# Side-chain changes in a minibinder against ribonuclease VapC

The target is ribonuclease VapC from Chromatiales.

Target sequence: MIFLDASAIIYLFEGDVEAQAAVRRALTELYTPGPSSPLAVSALSRLECRIRPLREGNTALLKRYDAFFMDPGLEVITLDTSVIDRAAELRAHQRLRTPHALQAVSLLVANDRGHFVTGGKDFAAVPGLRVRCLWDQK

Starting binder sequence: GEEEEAAEAAEDEEGEKQILAAVKAGDTARAERVIRTFHDPDRVFLFLVDNQFLKLLGAVIEYVQEVRS

The two are predicted to dock like this:
């Protein structure tokens, strides 16, 4: 399972050529063949991706995001009680903002061996999270 | 140079149309074969994202992995 947080999704849809290439490279390097969908996101990301396009009245971009989150090939992980409770535990013991805790825990609950793809820097301290940072390329 | 890049882009544009036709016909195998004809893997990757064909994304990734090996 390859999980994109909201920042990675935004890079894919709104990023420049370099940001989009970073996401594609992460997917190419982390992909393993299998019968299930290679791609997962949190349902929270639908909220996060829509804030700026709504503010700017960008209806074309909103339509693109709607199509993406509705794609039957995408696994959308819901914010159920198990995700929320575990995110609360994580936040109680780590200096992590609530949206980041929900993003990380969404993957950990769904597949603790999955890869967490992000443009953010705050996830390195999350126990058990396999982080691929889009900008930490050396 | 520029003439070769334009020809490759035109072939990839035709490939996008062929993917649309294959998916409309329910012919996933044909769509996967067309994916492997693309000169620009980034183009077909973004095309699949924008057109709700994420189930085909694995085929693009496998093609890129094979070409790089």
């Amino acid at each position: 399972m390859i999980f994109l947080d909201a920042s990675a999704i935004i890079y894919l849809f709104e990023g420049d050529v370099e940001a989009q290439a970073a996401v594609r490279r992460a997917l190419t390097e982390l992909y393993t063949p299998g019968p299930s969908s290679p791609l997962a996101v949190s349902a929270l990301s639908r909220l996060e991706c829509r804030i700026r396009p709504l503010r700017e009245g960008n209806t074309a971009l909103l339509k693109r995001y709607d199509a993406f989150f509705m794609d039957p090939g995408l696994e959308v992980i819901t914010l159920d009680t198990s995700v929320i409770d575990r995110a609360a535990e994580l936040r109680a013991h780590q200096r992590l903002r609530t949206p980041h805790a929900l993003q990380a825990v969404s993957l950990l609950v769904a597949n603790d061996r999955g890869h967490f793809v992000t443009g953010g820097k705050d996830f390195a301290a999350v126990p058990g999270l396999r982080v691929r940072c889009l900008w930490d390329q050396k | 140079g520029e003439e070769e890049e334009a020809a490759e882009a035109a072939e990839d544009e035709e490939g996008e149309k062929q993917i649309l036709a294959a998916v409309k016909a329910g012919d996933t195998a044909r769509a996967e074969r067309v994916i492997r004809t693309f000169h620009d893997p980034d183009r077909v990757f973004l095309f699949l994202v924008d057109n709700q064909f994420l189930k085909l994304l694995g085929a693009v990734i496998e093609y890129v992995q094979e070409v790089r090996s």

All structures are predicted, and each effect comes from comparing computed interfaces rather than from measurement.

## D50->S

The first variant replaces D50, in binder helix 3, which forms a salt bridge with target R64. Predicted affinity decreases, and the starting design is retained. The serine cannot be placed reliably, but a short, neutral side chain presumably gives up the attraction to the arginine.

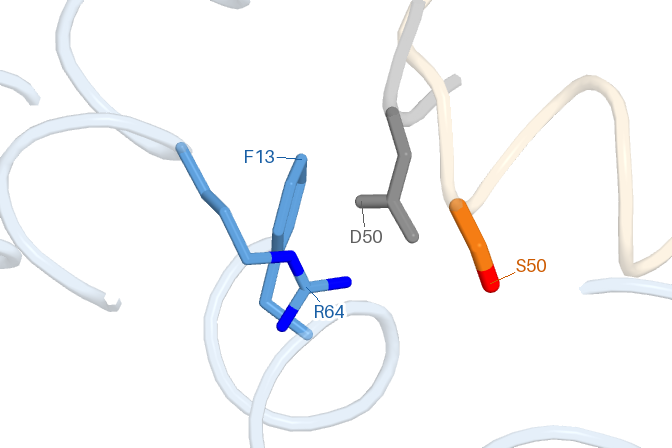
D50->S beside target F13 and R64, with the old side chain in gray, the new one in orange and target residues in blue. Each close-up shows one of several predicted models, with close polar atoms joined by dashes; only those that persist from model to model count as bonds in the text.

## I61->F

In binder helix 4, I61 rests against target Y31. Changing it to phenylalanine is expected to enhance affinity greatly, and this variant becomes the best design so far. F61 keeps the contact with Y31 and also reaches target L27 and T28. The broad ring probably covers a stretch of the target helix that isoleucine leaves open.

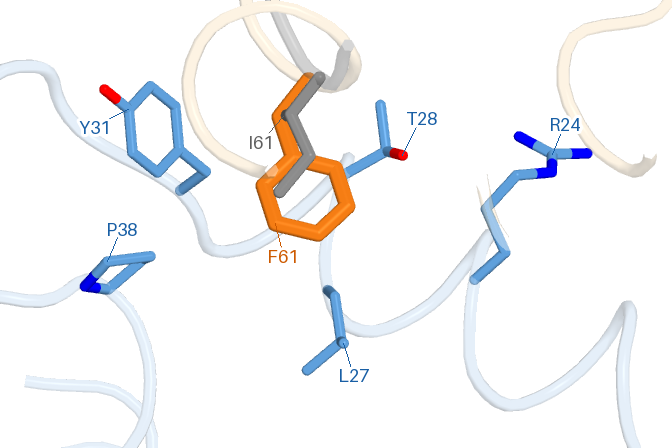
I61->F with target R24, L27, T28, Y31 and P38.

## D42->W

D42, in binder helix 3, lies against target A21 and R24 and forms a salt bridge with the latter. Tryptophan here is computed to be unfavorable, so aspartate stays. W42 still touches R24 but cannot pair with its charge, which is a likely cause. Binder L46, V49 and F61 also lose their respective contacts with target Q20, L12 and T28.

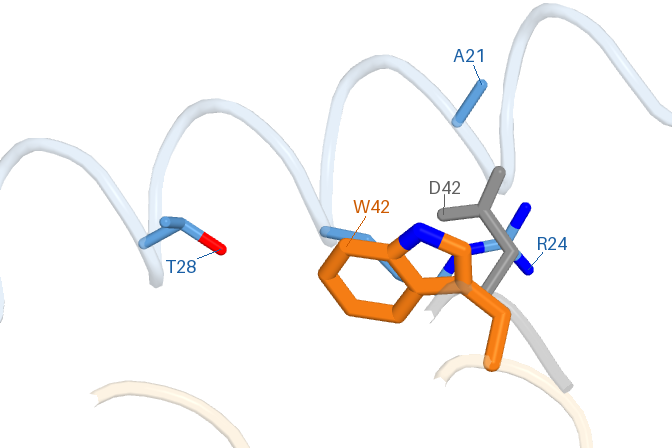
D42->W with target A21, R24 and T28.

## F45->Y

This change adds a hydroxyl to F45, whose ring extends from binder helix 3 to target L12, R24 and L27. The variant ranks lower than the best design so far and is set aside. Y45 meets the same residues, although binder L46 parts from target Q20. One possible cost is that the hydroxyl must shed water near the target leucines without gaining a hydrogen bond in return.

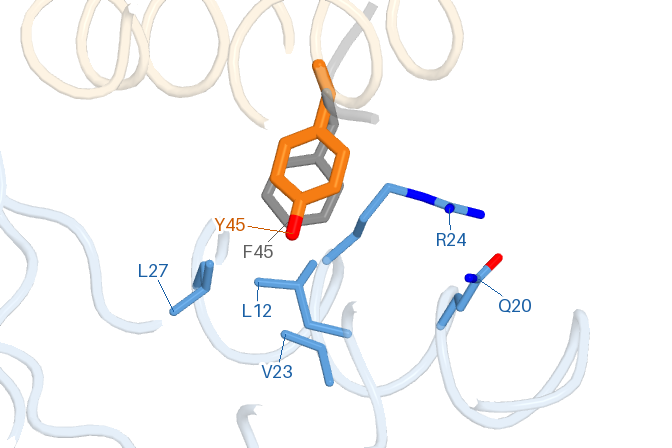
F45->Y among target L12, Q20, V23, R24 and L27.

## L54->H

Histidine replaces L54 of binder helix 4, which nestles among target F68, D71, G73 and L74 and makes a backbone hydrogen bond to D71. Predicted binding is sharply reduced, and leucine is kept. No dependable position emerges for H54, so the explanation is tentative: a rigid, polar ring may fit poorly beside the target's nonpolar F68 and L74.

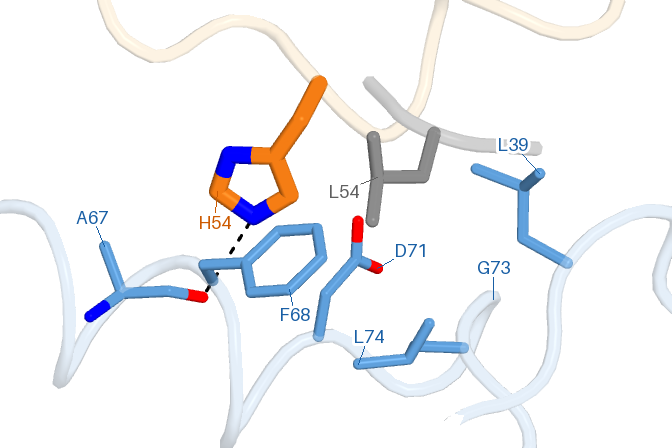
L54->H with target L39, A67, F68, D71, G73 and L74.

## G58->P

G58, in binder helix 4, only grazes target Y31. With proline in its place, predicted affinity increases, and the change is carried forward. P58 sits against both Y31 and P38 of the target. Proline often disrupts helices but is better tolerated near their beginning, and here its ring seems to supply nonpolar surface that glycine lacks.

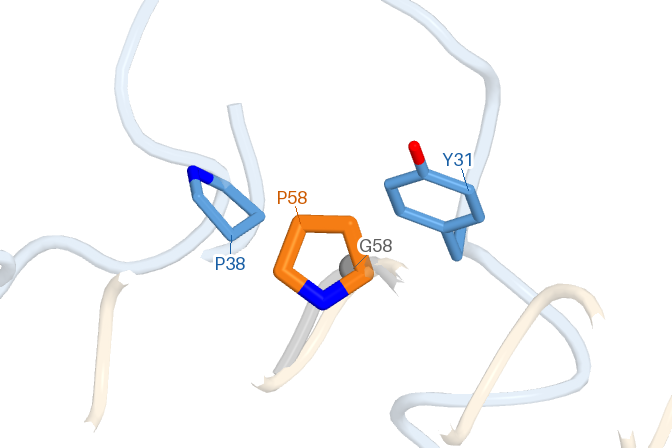
G58->P beside target Y31 and P38.

## F61->D

Binder F61, which spans target L27, T28 and Y31, is changed to aspartate. The change is computed to be highly unfavorable, and phenylalanine remains. The placement of D61 is uncertain. Most likely the variant suffers both from losing the ring and from bringing a charge to a largely nonpolar patch.

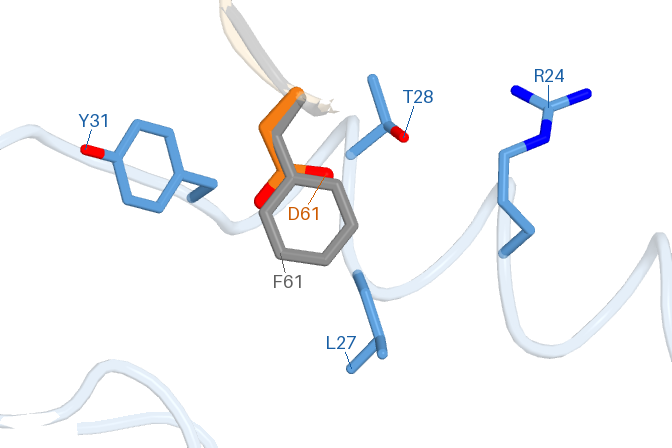
F61->D, with the variant overlaid on the earlier design's pose, near target R24, L27, T28 and Y31.

## R68->E

R68, in binder helix 4, has no stable contact with the target, and glutamate reverses its charge. Predicted binding is improved, making this the best design so far. E68 only brushes target R24, while binder P41 gains a contact with that same arginine. With so little direct contact, the benefit is plausibly electrostatic, since a negative charge replaces a positive one near R24.

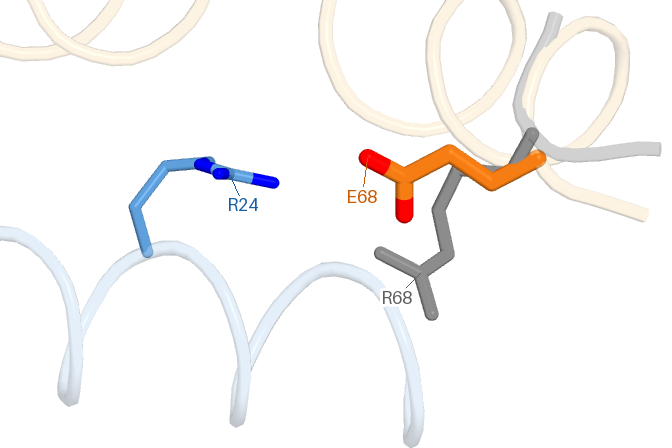
R68->E near target R24.

## Q52->Y

Q52 lies in the loop between binder helices 3 and 4, where it touches target A67. Tyrosine at this position is expected to reduce affinity substantially and is not adopted. Y52 still touches A67, but binder P41 loses target R24 and binder L54 loses target L74. The bulky ring may shift how the binder sits, although these modest differences do not fully explain so large an effect.

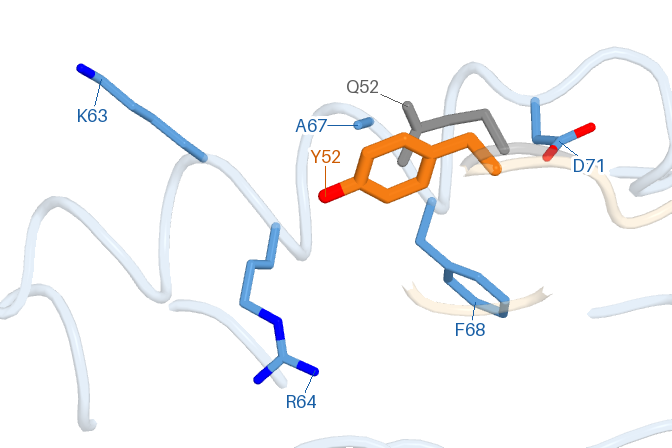
Q52->Y with target K63, R64, A67, F68 and D71.

## K55->R

K55, in binder helix 4, lies along target loop residues P72 and G73. When it becomes arginine, predicted binding is essentially unchanged, and lysine is retained. R55 makes only a glancing contact with G73, which suggests that the lysine's packing on this loop contributes little.

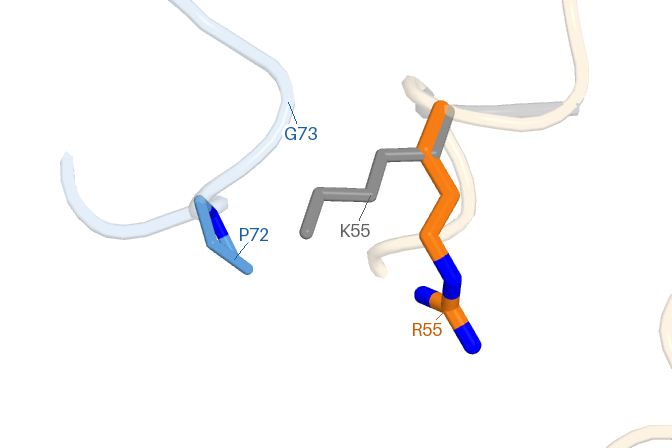
K55->R beside target P72 and G73.

## F61->T

Threonine, a small, branched residue with a hydroxyl, replaces binder F61 over target L27, T28 and Y31. Predicted affinity decreases steeply, so F61 stays. T61 touches the same residues. Elsewhere, binder Q52 gains target D71 and binder L54 gains target L39, while binder P41 and K55 lose target R24 and G73, respectively. Reaching the same neighbors is apparently insufficient, and the amount of nonpolar surface laid over them probably matters more.

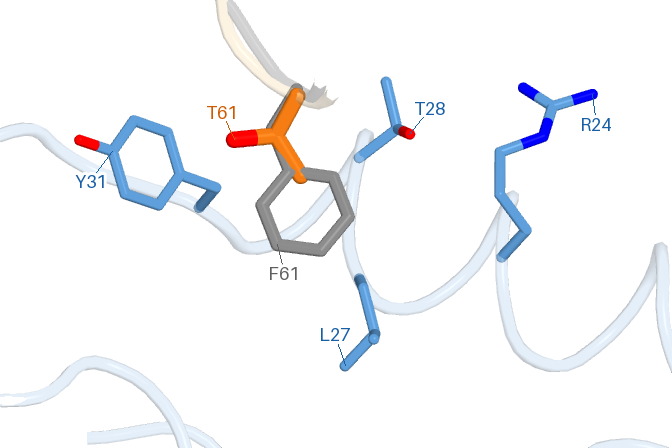
F61->T with target R24, L27, T28 and Y31.

## V64->A

V64, in binder helix 4, contacts target T28 and is shortened to alanine. The variant ranks higher and becomes the best design so far. A64 still meets T28, binder Q65 now packs against it too, and binder E68 forms a salt bridge with target R24, although binder P41 loses its contact there. The smaller side chain may let this end of the helix settle closer to the target.

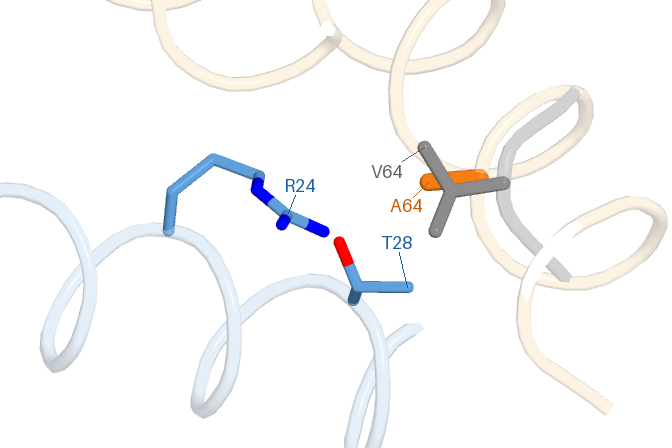
V64->A near target R24 and T28.

## L54->A

Binder L54 is likewise shortened to alanine. The leucine contacts target F68, D71, G73 and L74, and its backbone hydrogen-bonds to D71. Predicted affinity stays about the same, and the design keeps L54.

A54 preserves the hydrogen bond but packs only against G73. Binder V49 now reaches target F68, and binder Q52 touches target D71 and hydrogen-bonds to the backbone of target A67, while binder K55 leaves target P72 and G73. The new contacts may offset those lost. This suggests that the earlier histidine is costly because of what it introduces, more than because leucine is absent.

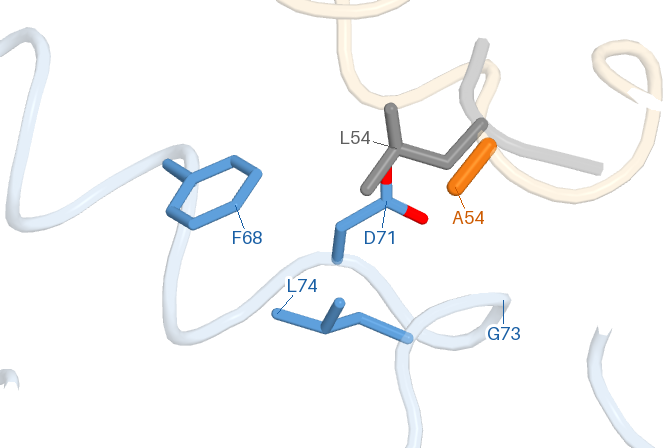
L54->A with target F68, D71, G73 and L74.

## E68->R

Binder E68, now in a salt bridge with target R24, is returned to arginine. Predicted binding is strongly reduced, and glutamate is kept. R68 makes only marginal contact with target E29, and binder Q65 no longer packs against target T28. Binder P41 and D42 gain packing against R24, evidently without compensating. Both directions of this exchange point to a preference for negative charge near R24.

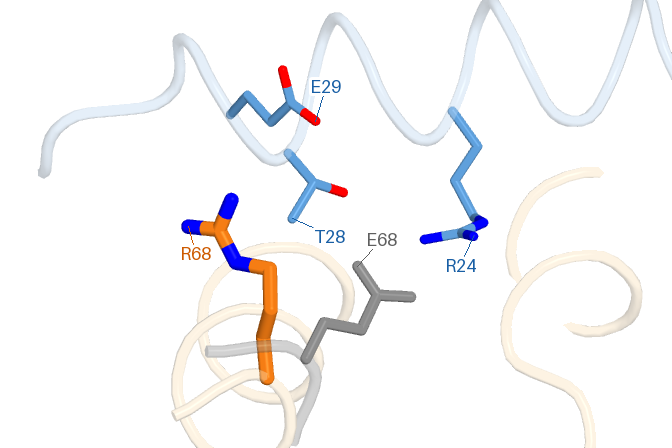
E68->R with target R24, T28 and E29.

## F53->N

F53, in the binder loop, engages the target through a backbone hydrogen bond to D71. An asparagine variant ranks about level with the best design so far and is not carried forward. N53 makes the same bond. Because the interaction runs through the main chain, the identity of the side chain probably matters little to the interface.

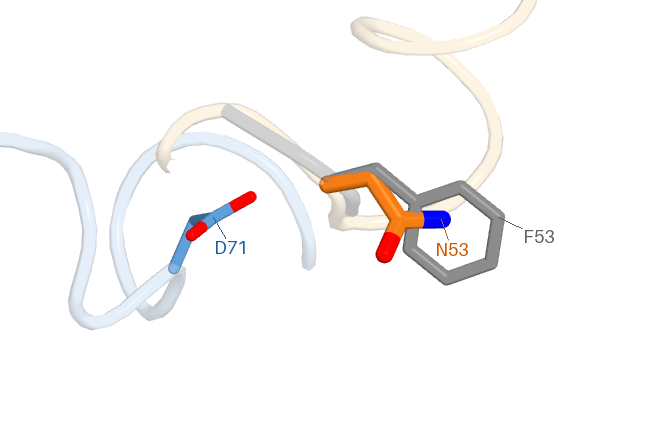
F53->N beside target D71.

## F45->Y alongside P58, A64 and E68

Tyrosine is tried at position 45 in a binder that now carries P58, A64 and E68, with F45 still against target L12, R24 and L27. The change is computed to be very unfavorable and is discarded. Y45 retains those partners, and binder P41 and D42 gain packing against R24, so the contacts do not explain the result. A poorly accommodated hydroxyl would be consistent with both tyrosine variants.

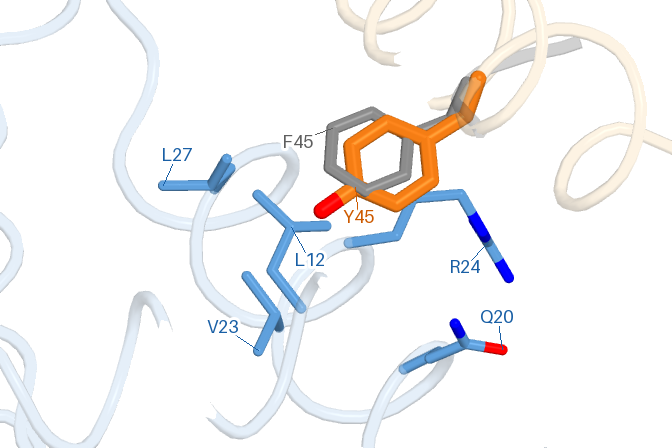
F45->Y in the later design, among target L12, Q20, V23, R24 and L27.

## D42->W alongside P58, A64 and E68

In this same background, binder D42 touches target A21 and pairs with target R24. Replacing it with tryptophan causes a large decrease in predicted affinity, and D42 remains. W42 lies against target L12 and R24, while binder F45, L46 and V49 lose target R24, Q20 and L12, respectively. New contacts link binder Q52, L57 and F61 to target A67, L39 and P38, in that order. Besides removing the salt bridge, the indole appears to displace its neighbors on helix 3.

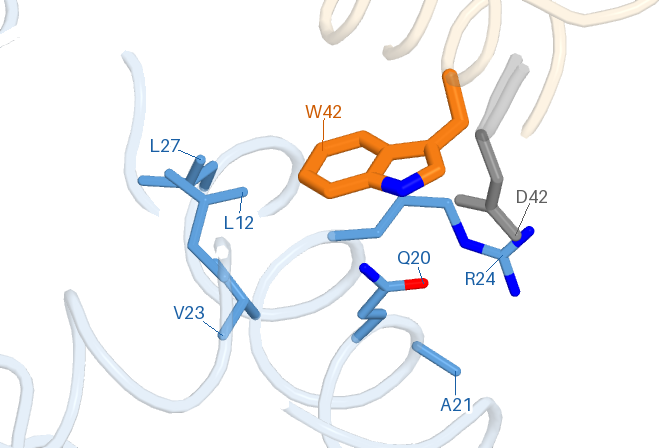
D42->W in the later design, with target L12, Q20, A21, V23, R24 and L27.

## D42->P

Proline now takes the place of binder D42, the residue that touches target A21 and forms a salt bridge with target R24. This change is expected to reduce affinity and is not kept. P42 rests against R24, but binder F61 and A64 both lose target T28, and binder K55 loses target G73. Since a compact residue and a bulky one both fall short of aspartate, the missing charge is the simplest shared explanation.

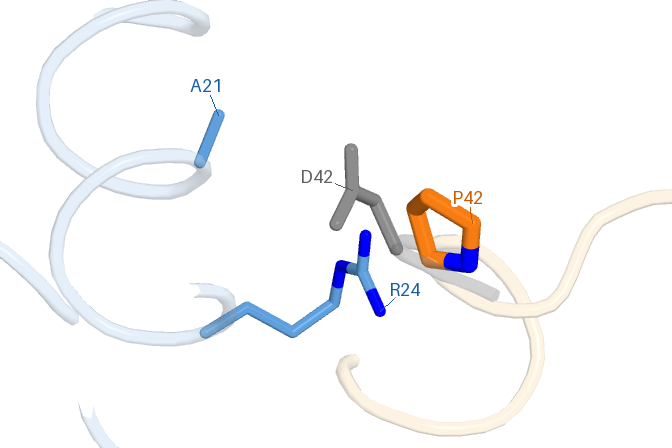
D42->P beside target A21 and R24.

## F45->I

Isoleucine substitutes a branched aliphatic group for the ring of binder F45, which contacts target L12, R24 and L27. The variant ranks far lower, leaving the best design so far as it is. I45 touches only R24. Binder D42 and L46 gain packing against R24 while losing target A21 and Q20, and binder K55 loses target G73. Hydrophobicity alone seems inadequate here, as isoleucine apparently lacks the reach to meet the target leucines.

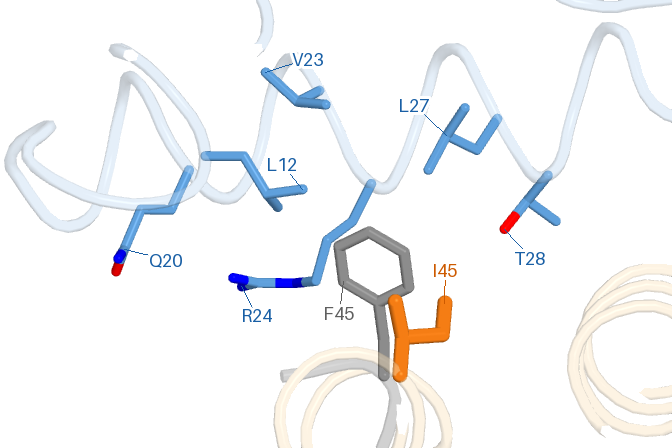
F45->I among target L12, Q20, V23, R24, L27 and T28.

## The design combining G58->P, I61->F, V64->A and R68->E

The best design overall carries G58->P, I61->F, V64->A and R68->E. It ranks far higher than the starting design, and its interface is predicted with confidence.

Final binder sequence: GEEEEAAEAAEDEEGEKQILAAVKAGDTARAERVIRTFHDPDRVFLFLVDNQFLKLLPAVFEYAQEVES

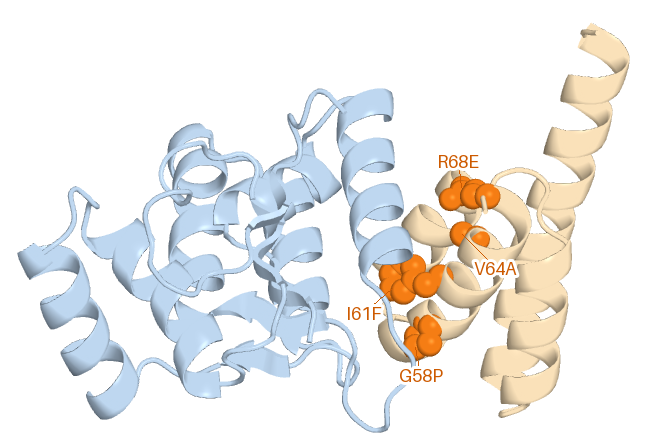
The whole final complex, with the target in pale blue, the binder in pale orange and the side chains that differ from the start as orange spheres.

## What the predictions favor against this target

The predictions favor phenylalanine at binder positions 45 and 61, covering the target surface formed by L12, R24, L27, T28 and Y31. Position 45 appears to need both reach and a nonpolar tip, since tyrosine and isoleucine are disfavored. At position 61, the ring ranks well above isoleucine, threonine and aspartate. Compact nonpolar residues suit the flanking positions, with proline at 58 against target Y31 and P38, and alanine at 64 against target T28.

Acidic side chains are favored opposite the target's arginines: binder D42 and E68 pair with R24, and binder D50 with R64. The neutral replacements tried at 42 and 50 lower predicted affinity, as does arginine at 68.

Around target D71, binder positions 53 and 54 supply backbone hydrogen bonds, and there is more freedom in the side chains. Asparagine at 53, alanine at 54 and arginine at 55 each leave predicted binding about the same. Introducing a polar aromatic ring at 52 or 54 is best avoided, however, as tyrosine at the former and histidine at the latter are both computed to be strongly unfavorable.